# Substitutions in a minibinder against a Capnocytophaga transposase family protein

The surface covered by this binder was mostly helical, with a short stretch of loop and a mixture of hydrophobic, polar and charged side chains. It belonged to a DDE transposase family protein from Capnocytophaga, and the sequence used may be just one domain of it.

Target sequence: MARLTNDEKQRLQEYAKLLYVRENITSQTELAQKVGVTVKTIAQWINDGNWERYKRNLVLTRNEQMALLLEELEELNSVIQNKEQGKRYADYKESNIRRNLIKDIKELETKASVSEAINALTGFLNFMRSQNLEKAQEVSHWVDVYIKDKMK

Starting 83-residue minibinder: MSEWRKEGIKELKKYIKQIKDEEGKELLERLLDKVENGGDDDLEDIMEFAEYVIKTFEENHLDKDIIIFLAILAWQILKAILR

Here is the predicted structure of the unmutated complex.
Amino acid sequence: MARLTNDEKQRLQEYAKLLYVRENITSQTELAQKVGVTVKTIAQWINDGNWERYKRNLVLTRNEQMALLLEELEELNSVIQNKEQGKRYADYKESNIRRNLIKDIKELETKASVSEAINALTGFLNFMRSQNLEKAQEVSHWVDVYIKDKMK
Amino acid sequence: MSEWRKEGIKELKKYIKQIKDEEGKELLERLLDKVENGGDDDLEDIMEFAEYVIKTFEENHLDKDIIIFLAILAWQILKAILR
Repeated sequence: MARLTNDEKQRLQEYAKLLYVRENITSQTELAQKVGVTVKTIAQWINDGNWERYKRNLVLTRNEQMALLLEELEELNSVIQNKEQGKRYADYKESNIRRNLIKDIKELETKASVSEAINALTGFLNFMRSQNLEKAQEVSHWVDVYIKDKMK
Repeated sequence: MSEWRKEGIKELKKYIKQIKDEEGKELLERLLDKVENGGDDDLEDIMEFAEYVIKTFEENHLDKDIIIFLAILAWQILKAILR
């Protein structure tokens, strides 16, 4: 195999980081084998990228956590649909699991919606300010009302 | 001192005490200094720094409650600019 391009090397580095951080594969020898680079390269990437700081601080992003919750809900729904005809409904345990999943999904959607909405509206109004200050000032009052309503 | 500035300083000090990530803590301390010591002529610079801190916290997957607070603070700064 010819030498890796910078793009190929970056892709392998991102893959190794995913294995290290998310899959908790921290053995440098195992990472090197899985990724197809030297142990020395893995050690350099871990140190230079400060992957322990990233791993220590990692809370799953809202998108990642949402995807996992939705996958779990889909699996639960599939279990229910594979029951005998006439019995395709959640039992007590399954109903509790589904209720908790839906609650967690709703909480994530609410928190993600709030910060994303505020950031988008702030960016939009900053753009409006550069185009027409008076209109930006007029619209900002309604944006403030909207943000306060979202925070309820 | 304006209400948003007083509340922003109070919340920044709270999160600075709570945050475990040293690089994140340093960014919050720098933001606190700008909010405490900046005048109205500095608001655009403070807002730009707040937006940088938000982006940095998102990229490093730091505490979501702090990110929500920072988004609100940046909005309050923009409101002050627009007045």

All structures and binding changes here were computed, not measured. A script chose the binder substitutions, and each mutant was built on and compared with the template, meaning the best design up to that point.

## E23D, L78G and L82H

Owing to E23D, L78G and L82H, the complex was predicted to weaken. Neither the starting binder nor this mutant could be placed reliably on the target, so contacts offered no explanation. Removing two leucines from binder helix 4 may have cost hydrophobic surface, and glycine tends to destabilize helices, but no substitution was tested alone.

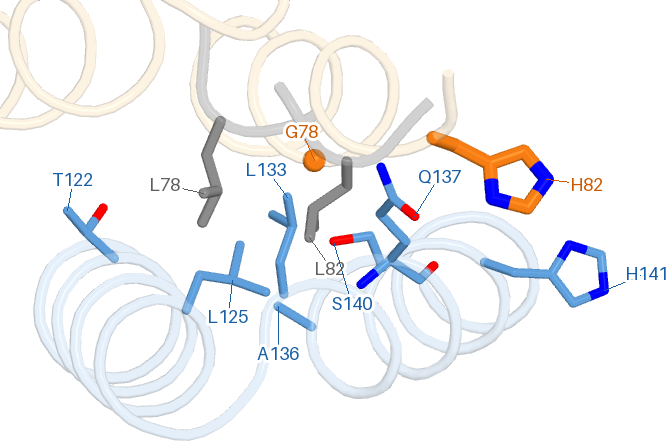
L82H and L78G near target Thr122, Leu125 and Gln137, with old side chains in gray, new ones in orange and target residues in blue. Only one of the repeated predictions is pictured each time, with dashes for its possible hydrogen bonds; only those that persist from model to model count as bonds in the text.

## E44S

The binder with E44S was expected to bind about as avidly as the template. Its pose remained uncertain, and trading a helix 3 glutamate for a small, neutral side chain made no evident difference. The starting design stayed the template.

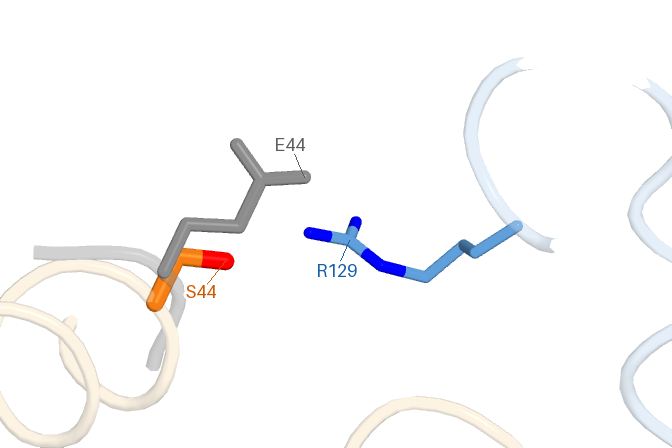
E44S beside target Arg129.

## W75N

For W75N, the computed call was worse. There was again no trustworthy pose to inspect. Asparagine is much smaller and more polar than tryptophan, so lost nonpolar bulk on binder helix 4 was a plausible cause.

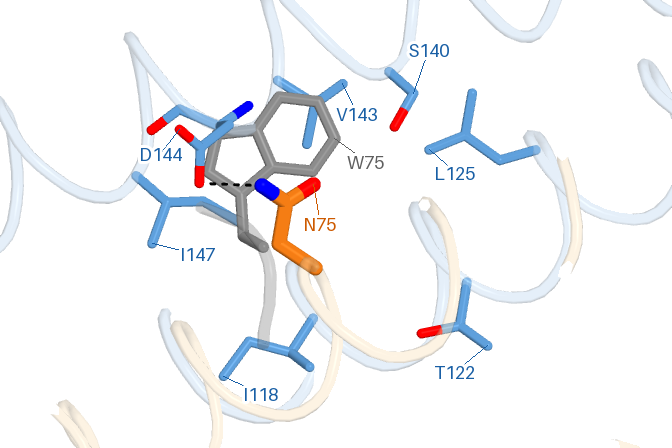
W75N with target Thr122, Leu125, Val143, Asp144 and Ile147.

## E44D

With E44D, the modelled complex strengthened. The binder now took up a well-defined pose, in which its Asp44 on helix 3 formed a salt bridge with target Arg129. Aspartate carries the same charge as glutamate on a shorter side chain, which perhaps positioned it better, although the old residue had no reliable contacts to compare. This mutant became the template.

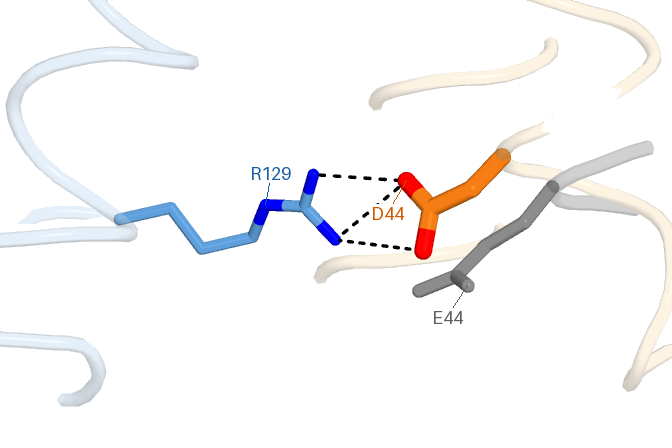
E44D beside target Arg129.

## K64E

The binder carrying K64E was predicted to bind more avidly than the template. Its Lys64, on helix 4, had only grazed target Arg62 and Lys111. Glu64 brushed the same residues, along with target Ala112 and Ser115. With contact so light, the likeliest explanation was electrostatic: a positive charge beside two basic target residues had become a negative one. K64E was carried forward.

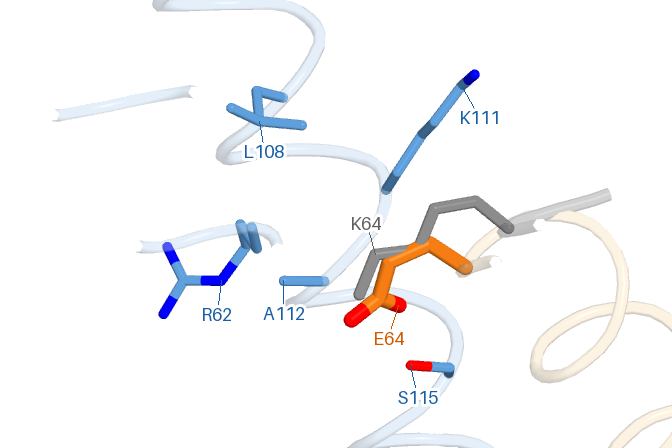
K64E among target Arg62, Leu108, Lys111, Ala112 and Ser115.

## E58K

The prediction for E58K was no real difference. Binder Glu58, on helix 3, had hydrogen-bonded to target Asn119, whereas Lys58 hardly reached it. Since both the lost bond and the reversed charge were tolerated, this contact seemed to contribute little. The template kept Glu58.

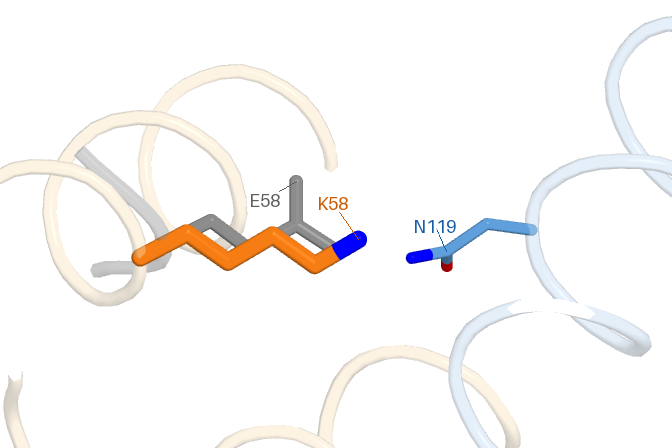
E58K beside target Asn119.

## H61E and W75K

Owing to H61E and W75K, the predicted complex weakened greatly, and the binder no longer had a dependable pose. In the template, binder His61 had rested against target Thr61. Binder Trp75 had nestled among target Thr122, Leu125, Ser140, Val143, Asp144 and Ile147, with a hydrogen bond to Asp144.

A charged lysine would probably suit that largely nonpolar patch poorly. This reading agreed with the result for W75N, though H61E could have shared the blame.

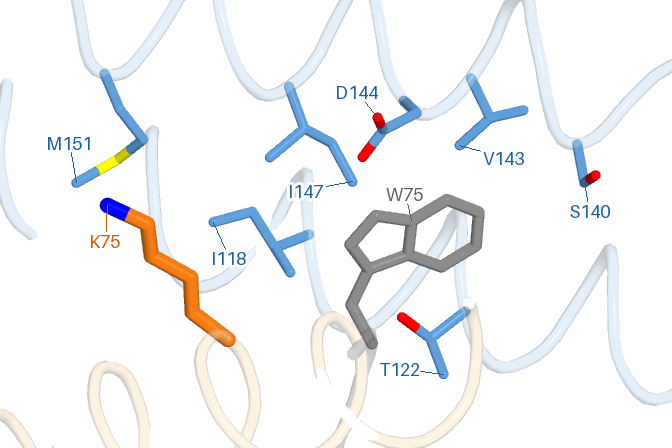
W75K, with the mutant laid onto the template's pose, near target Thr122, Val143, Asp144 and Ile147.

## D44E, D65S and W75Y

The binder with D44E, D65S and W75Y was expected to bind less avidly than the template. Its Glu44 still paired with target Arg129, so that salt bridge was not unique to aspartate. At binder position 65, serine reduced a salt bridge with target Lys111 to a hydrogen bond.

Binder Tyr75 lay against target Val143, Asp144 and Ile147 and hydrogen-bonded to both the side chain and backbone of Asp144, but gave up tryptophan's packing with target Thr122, Leu125 and Ser140. The smaller ring and the lost charge were both plausible costs, and neither could be separated from the reversal of E44D.

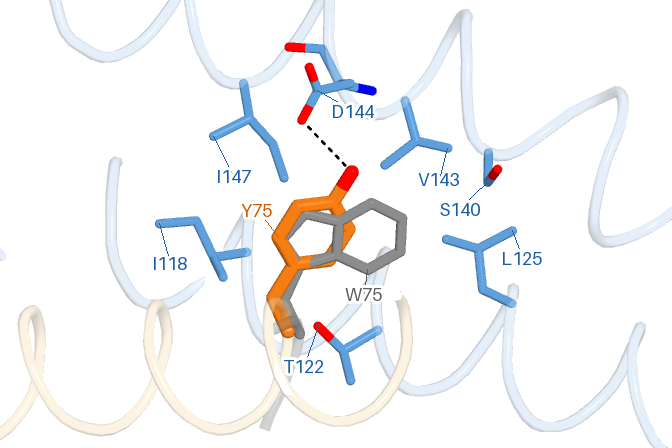
W75Y with target Thr122, Leu125, Ser140, Val143, Asp144 and Ile147.

## H61Q

For H61Q, the computed verdict was a tie. Where the binder's loop histidine had simply leaned on target Thr61, glutamine contacted both Tyr54 and Thr61 of the target, with a backbone hydrogen bond to the former and a hydrogen bond to the latter. The new polar contacts may only have repaid the cost of displacing water. H61Q was not kept.

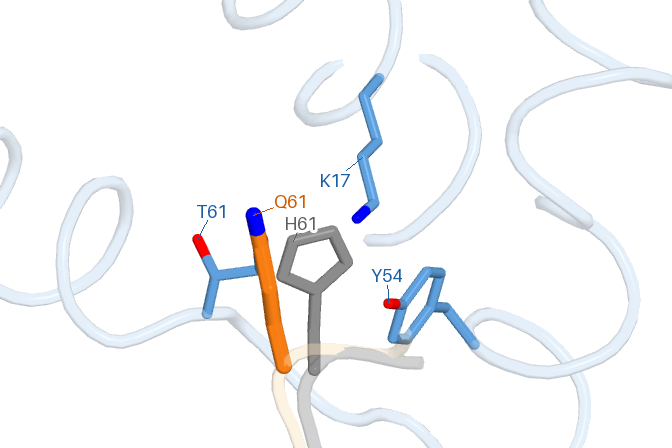
H61Q near target Lys17, Tyr54 and Thr61.

## I68Y

After I68Y, the modelled complex held together about as well as before. Binder Ile68, on helix 4, had sat against target Lys111, Ser115 and Met151, while Tyr68 met Lys111 and Val114. Farther along the helix, binder Trp75 lost its packing with target Thr122, as did binder Leu78 with target Asn126. The larger ring appeared to redistribute contacts without net benefit, and the template was unchanged.

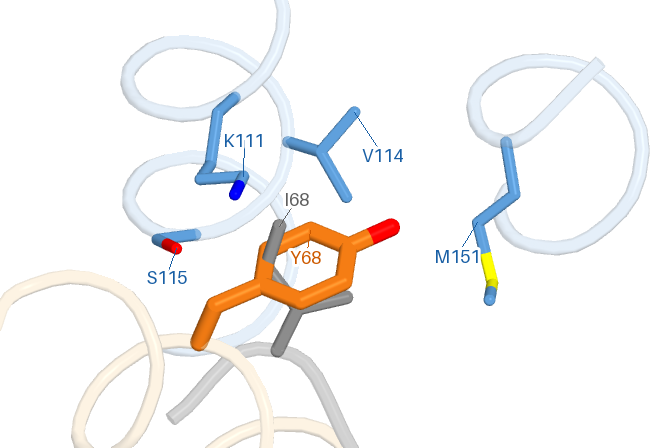
I68Y among target Lys111, Val114, Ser115 and Met151.

## I81Q

The binder with I81Q was predicted to bind far less avidly than the template. Its Ile81 had lain against target Arg129, the salt-bridge partner of binder Asp44, and the mutant could not be placed with confidence. Isoleucine may have supported the arginine's aliphatic stem or steadied the binder's own fold, but this modest contact did not fully explain so large a loss.

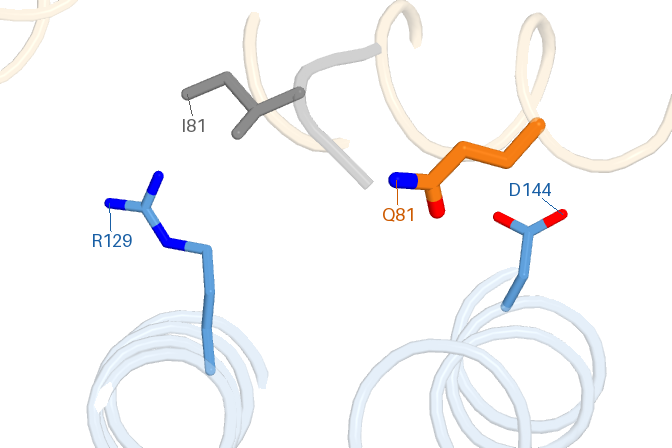
I81Q, with the mutant laid onto the template's pose, near target Arg129 and Asp144.

## I72Y and A74L

For I72Y with A74L, the computed call was better. Binder Tyr72 retained isoleucine's contact with target Met151 and extended to target Ile147. Binder Leu74 settled against target Thr122, which alanine had only skimmed, and binder Ile68 gained packing with target Val114.

Both larger side chains probably filled space between helix 4 and the target residues around binder Trp75, though their separate contributions were unknown. The pair entered the template.

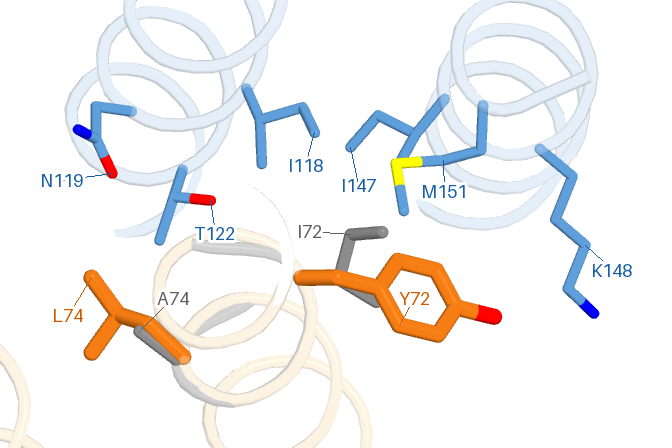
I72Y and A74L, with the old binder laid onto the new pose, near target Thr122, Ile147 and Met151.

## H61G

With H61G, the complex was predicted to remain about as stable as before. Binder His61 had rested on target Thr61, and glycine made only glancing contact with target Leu60 and Thr61. As with H61Q, this suggested that the histidine was dispensable. The template stayed as it was.

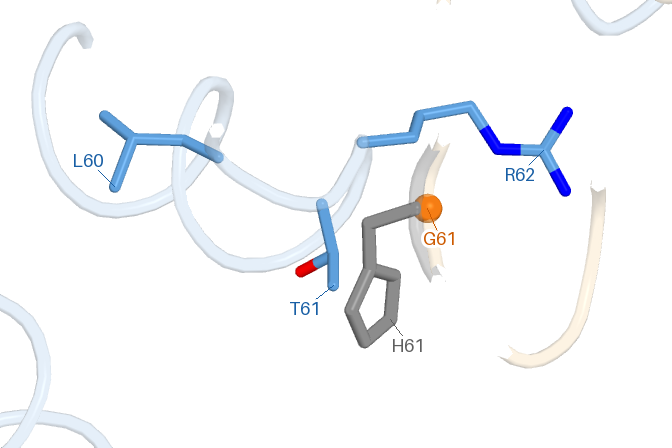
H61G beside target Leu60, Thr61 and Arg62.

## H61G, L62Q and I68L

The binder with H61G, L62Q and I68L was expected to bind more avidly than the template. Its loop contacts at these positions became lighter: Gly61 only brushed target Val59, Leu60 and Thr61, and Gln62 traded leucine's packing against target Arg56 for faint contact with Val59 and Leu60.

On helix 4, binder Leu68 kept target Lys111, Val114 and Met151 and added Ser115. New packing also appeared between binder Asp21 and target Val59, binder Glu64 and target Leu108, and binder Asp65 and target Lys111. The start of helix 4 may therefore have seated more snugly. H61G alone had been neutral, which pointed to L62Q, I68L or the combination. All three were carried forward.

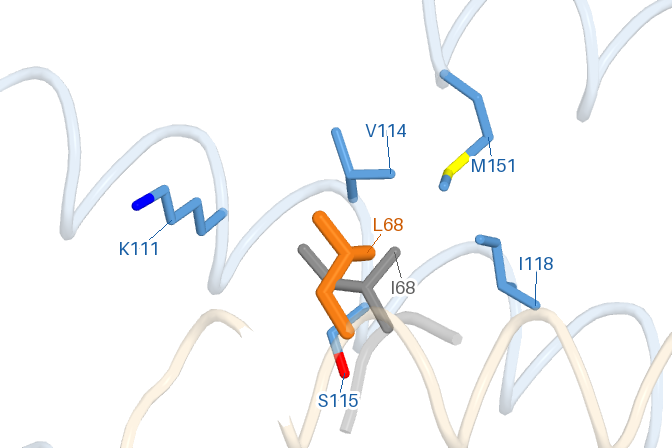
I68L among target Lys111, Val114, Ser115, Ile118 and Met151.

## I67W

The prediction for I67W was worse binding. Binder Ile67 had scarcely met target Arg62 and Ser115. Tryptophan pressed against Arg62, but binder Glu64 lost its own packing with that arginine. The bulky ring may have displaced a more useful interaction between opposite charges, and Ile67 was retained.

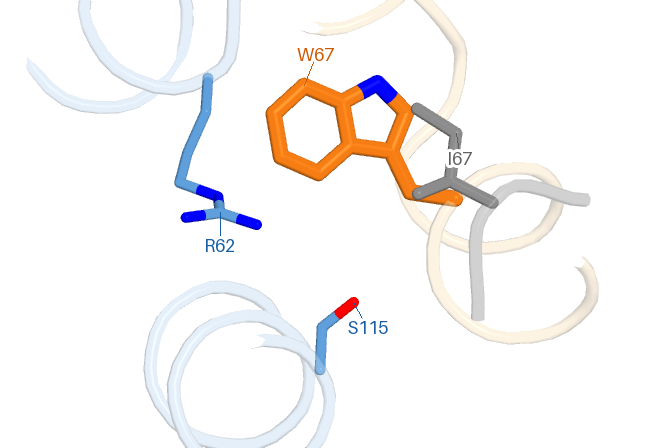
I67W beside target Arg62 and Ser115.

## D21H and N60T

Following D21H and N60T, the modelled complex was about as strong as before. Binder Asp21, in a loop, had lain against target Asn57 and Val59, whereas histidine only grazed Val59. Binder position 60 stayed in light contact with target Val59 and Thr61, exchanging Arg53 and Tyr54 for Arg22. Both positions seemed tolerant, unless their effects cancelled. Neither substitution was kept.

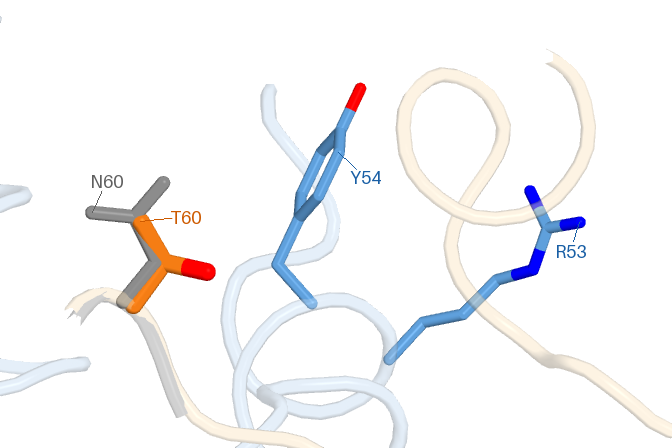
N60T near target Arg53 and Tyr54.

## M47L, W75M and L82N

The binder with M47L, W75M and L82N was predicted to bind far less avidly than the template. Its Met75 merely skimmed target Ile118 and Thr122, losing tryptophan's broad packing and hydrogen bond to target Asp144. Binder Leu47 lost methionine's faint contact with target Asn126 and Arg129. Binder Asn82 still met target Arg129 and kept the backbone hydrogen bond to target Gln137, but no longer packed against that glutamine.

New contacts from binder Asn60, Tyr72 and Gln76 to target Arg53, Lys148 and Asp144, respectively, did not compensate. Losing Trp75 looked like the main cost, although this mutant did not isolate it.

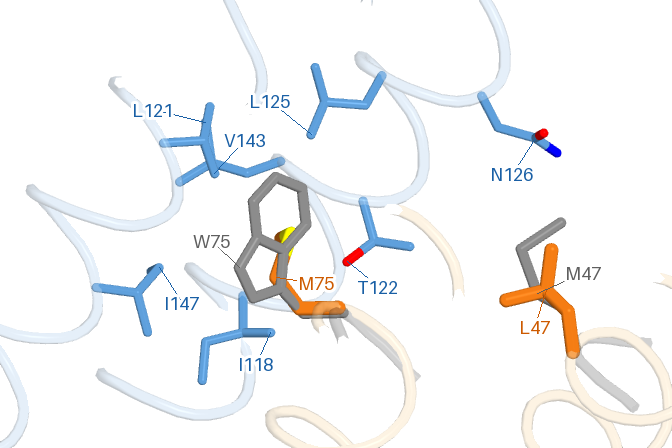
W75M and M47L with target Ile118, Thr122, Leu125, Asn126, Val143 and Ile147.

## The resulting design and what the target wanted

The best design carried E44D, H61G, L62Q, K64E, I68L, I72Y and A74L. It was predicted to bind far better than the start, with a confidently modelled interface.

Final sequence: MSEWRKEGIKELKKYIKQIKDEEGKELLERLLDKVENGGDDDLDDIMEFAEYVIKTFEENGQDEDIILFLAYLLWQILKAILR

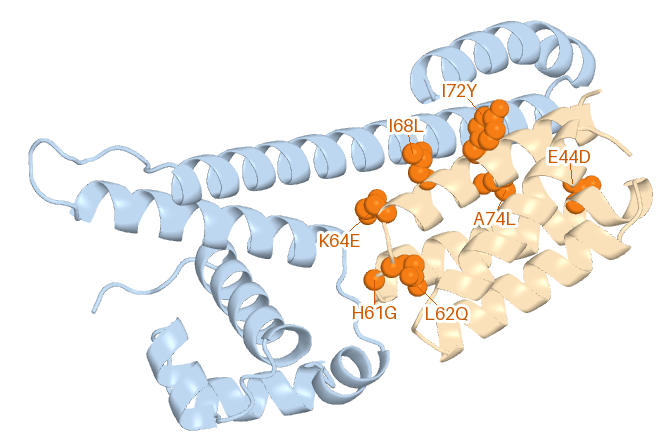
The whole final complex, with the target in pale blue, the binder in pale orange and side chains that differ from the start as orange spheres.

The predictions favored a hydrophobic face on binder helix 4, centred on Trp75, whose ring spanned the patch around target Leu125, Val143 and Ile147 while hydrogen-bonding to target Asp144. They also favored isoleucine over glutamine at binder position 81, against target Arg129. Binder Leu68, Tyr72 and Leu74 extended this face, though each arrived with other substitutions. Binder Ala71, Leu78 and Leu82 completed it against target Ile118, Leu125 and Gln137, respectively, but were never varied alone.

Around that face, the predictions favored acidic binder residues opposite basic target ones, especially Asp44 for target Arg129 and Glu64 for target Arg62. The final model also showed salt bridges from binder Glu23, Asp65 and Lys79 to target Arg53, Lys111 and Asp144, respectively, whose individual worth was untested. Binder positions 58 and 61 tolerated quite different side chains. On the computed evidence, the changes to avoid in the binder were replacing Trp75, making position 81 polar, putting a positive charge at 64 and crowding target Arg62 with a bulky ring at 67.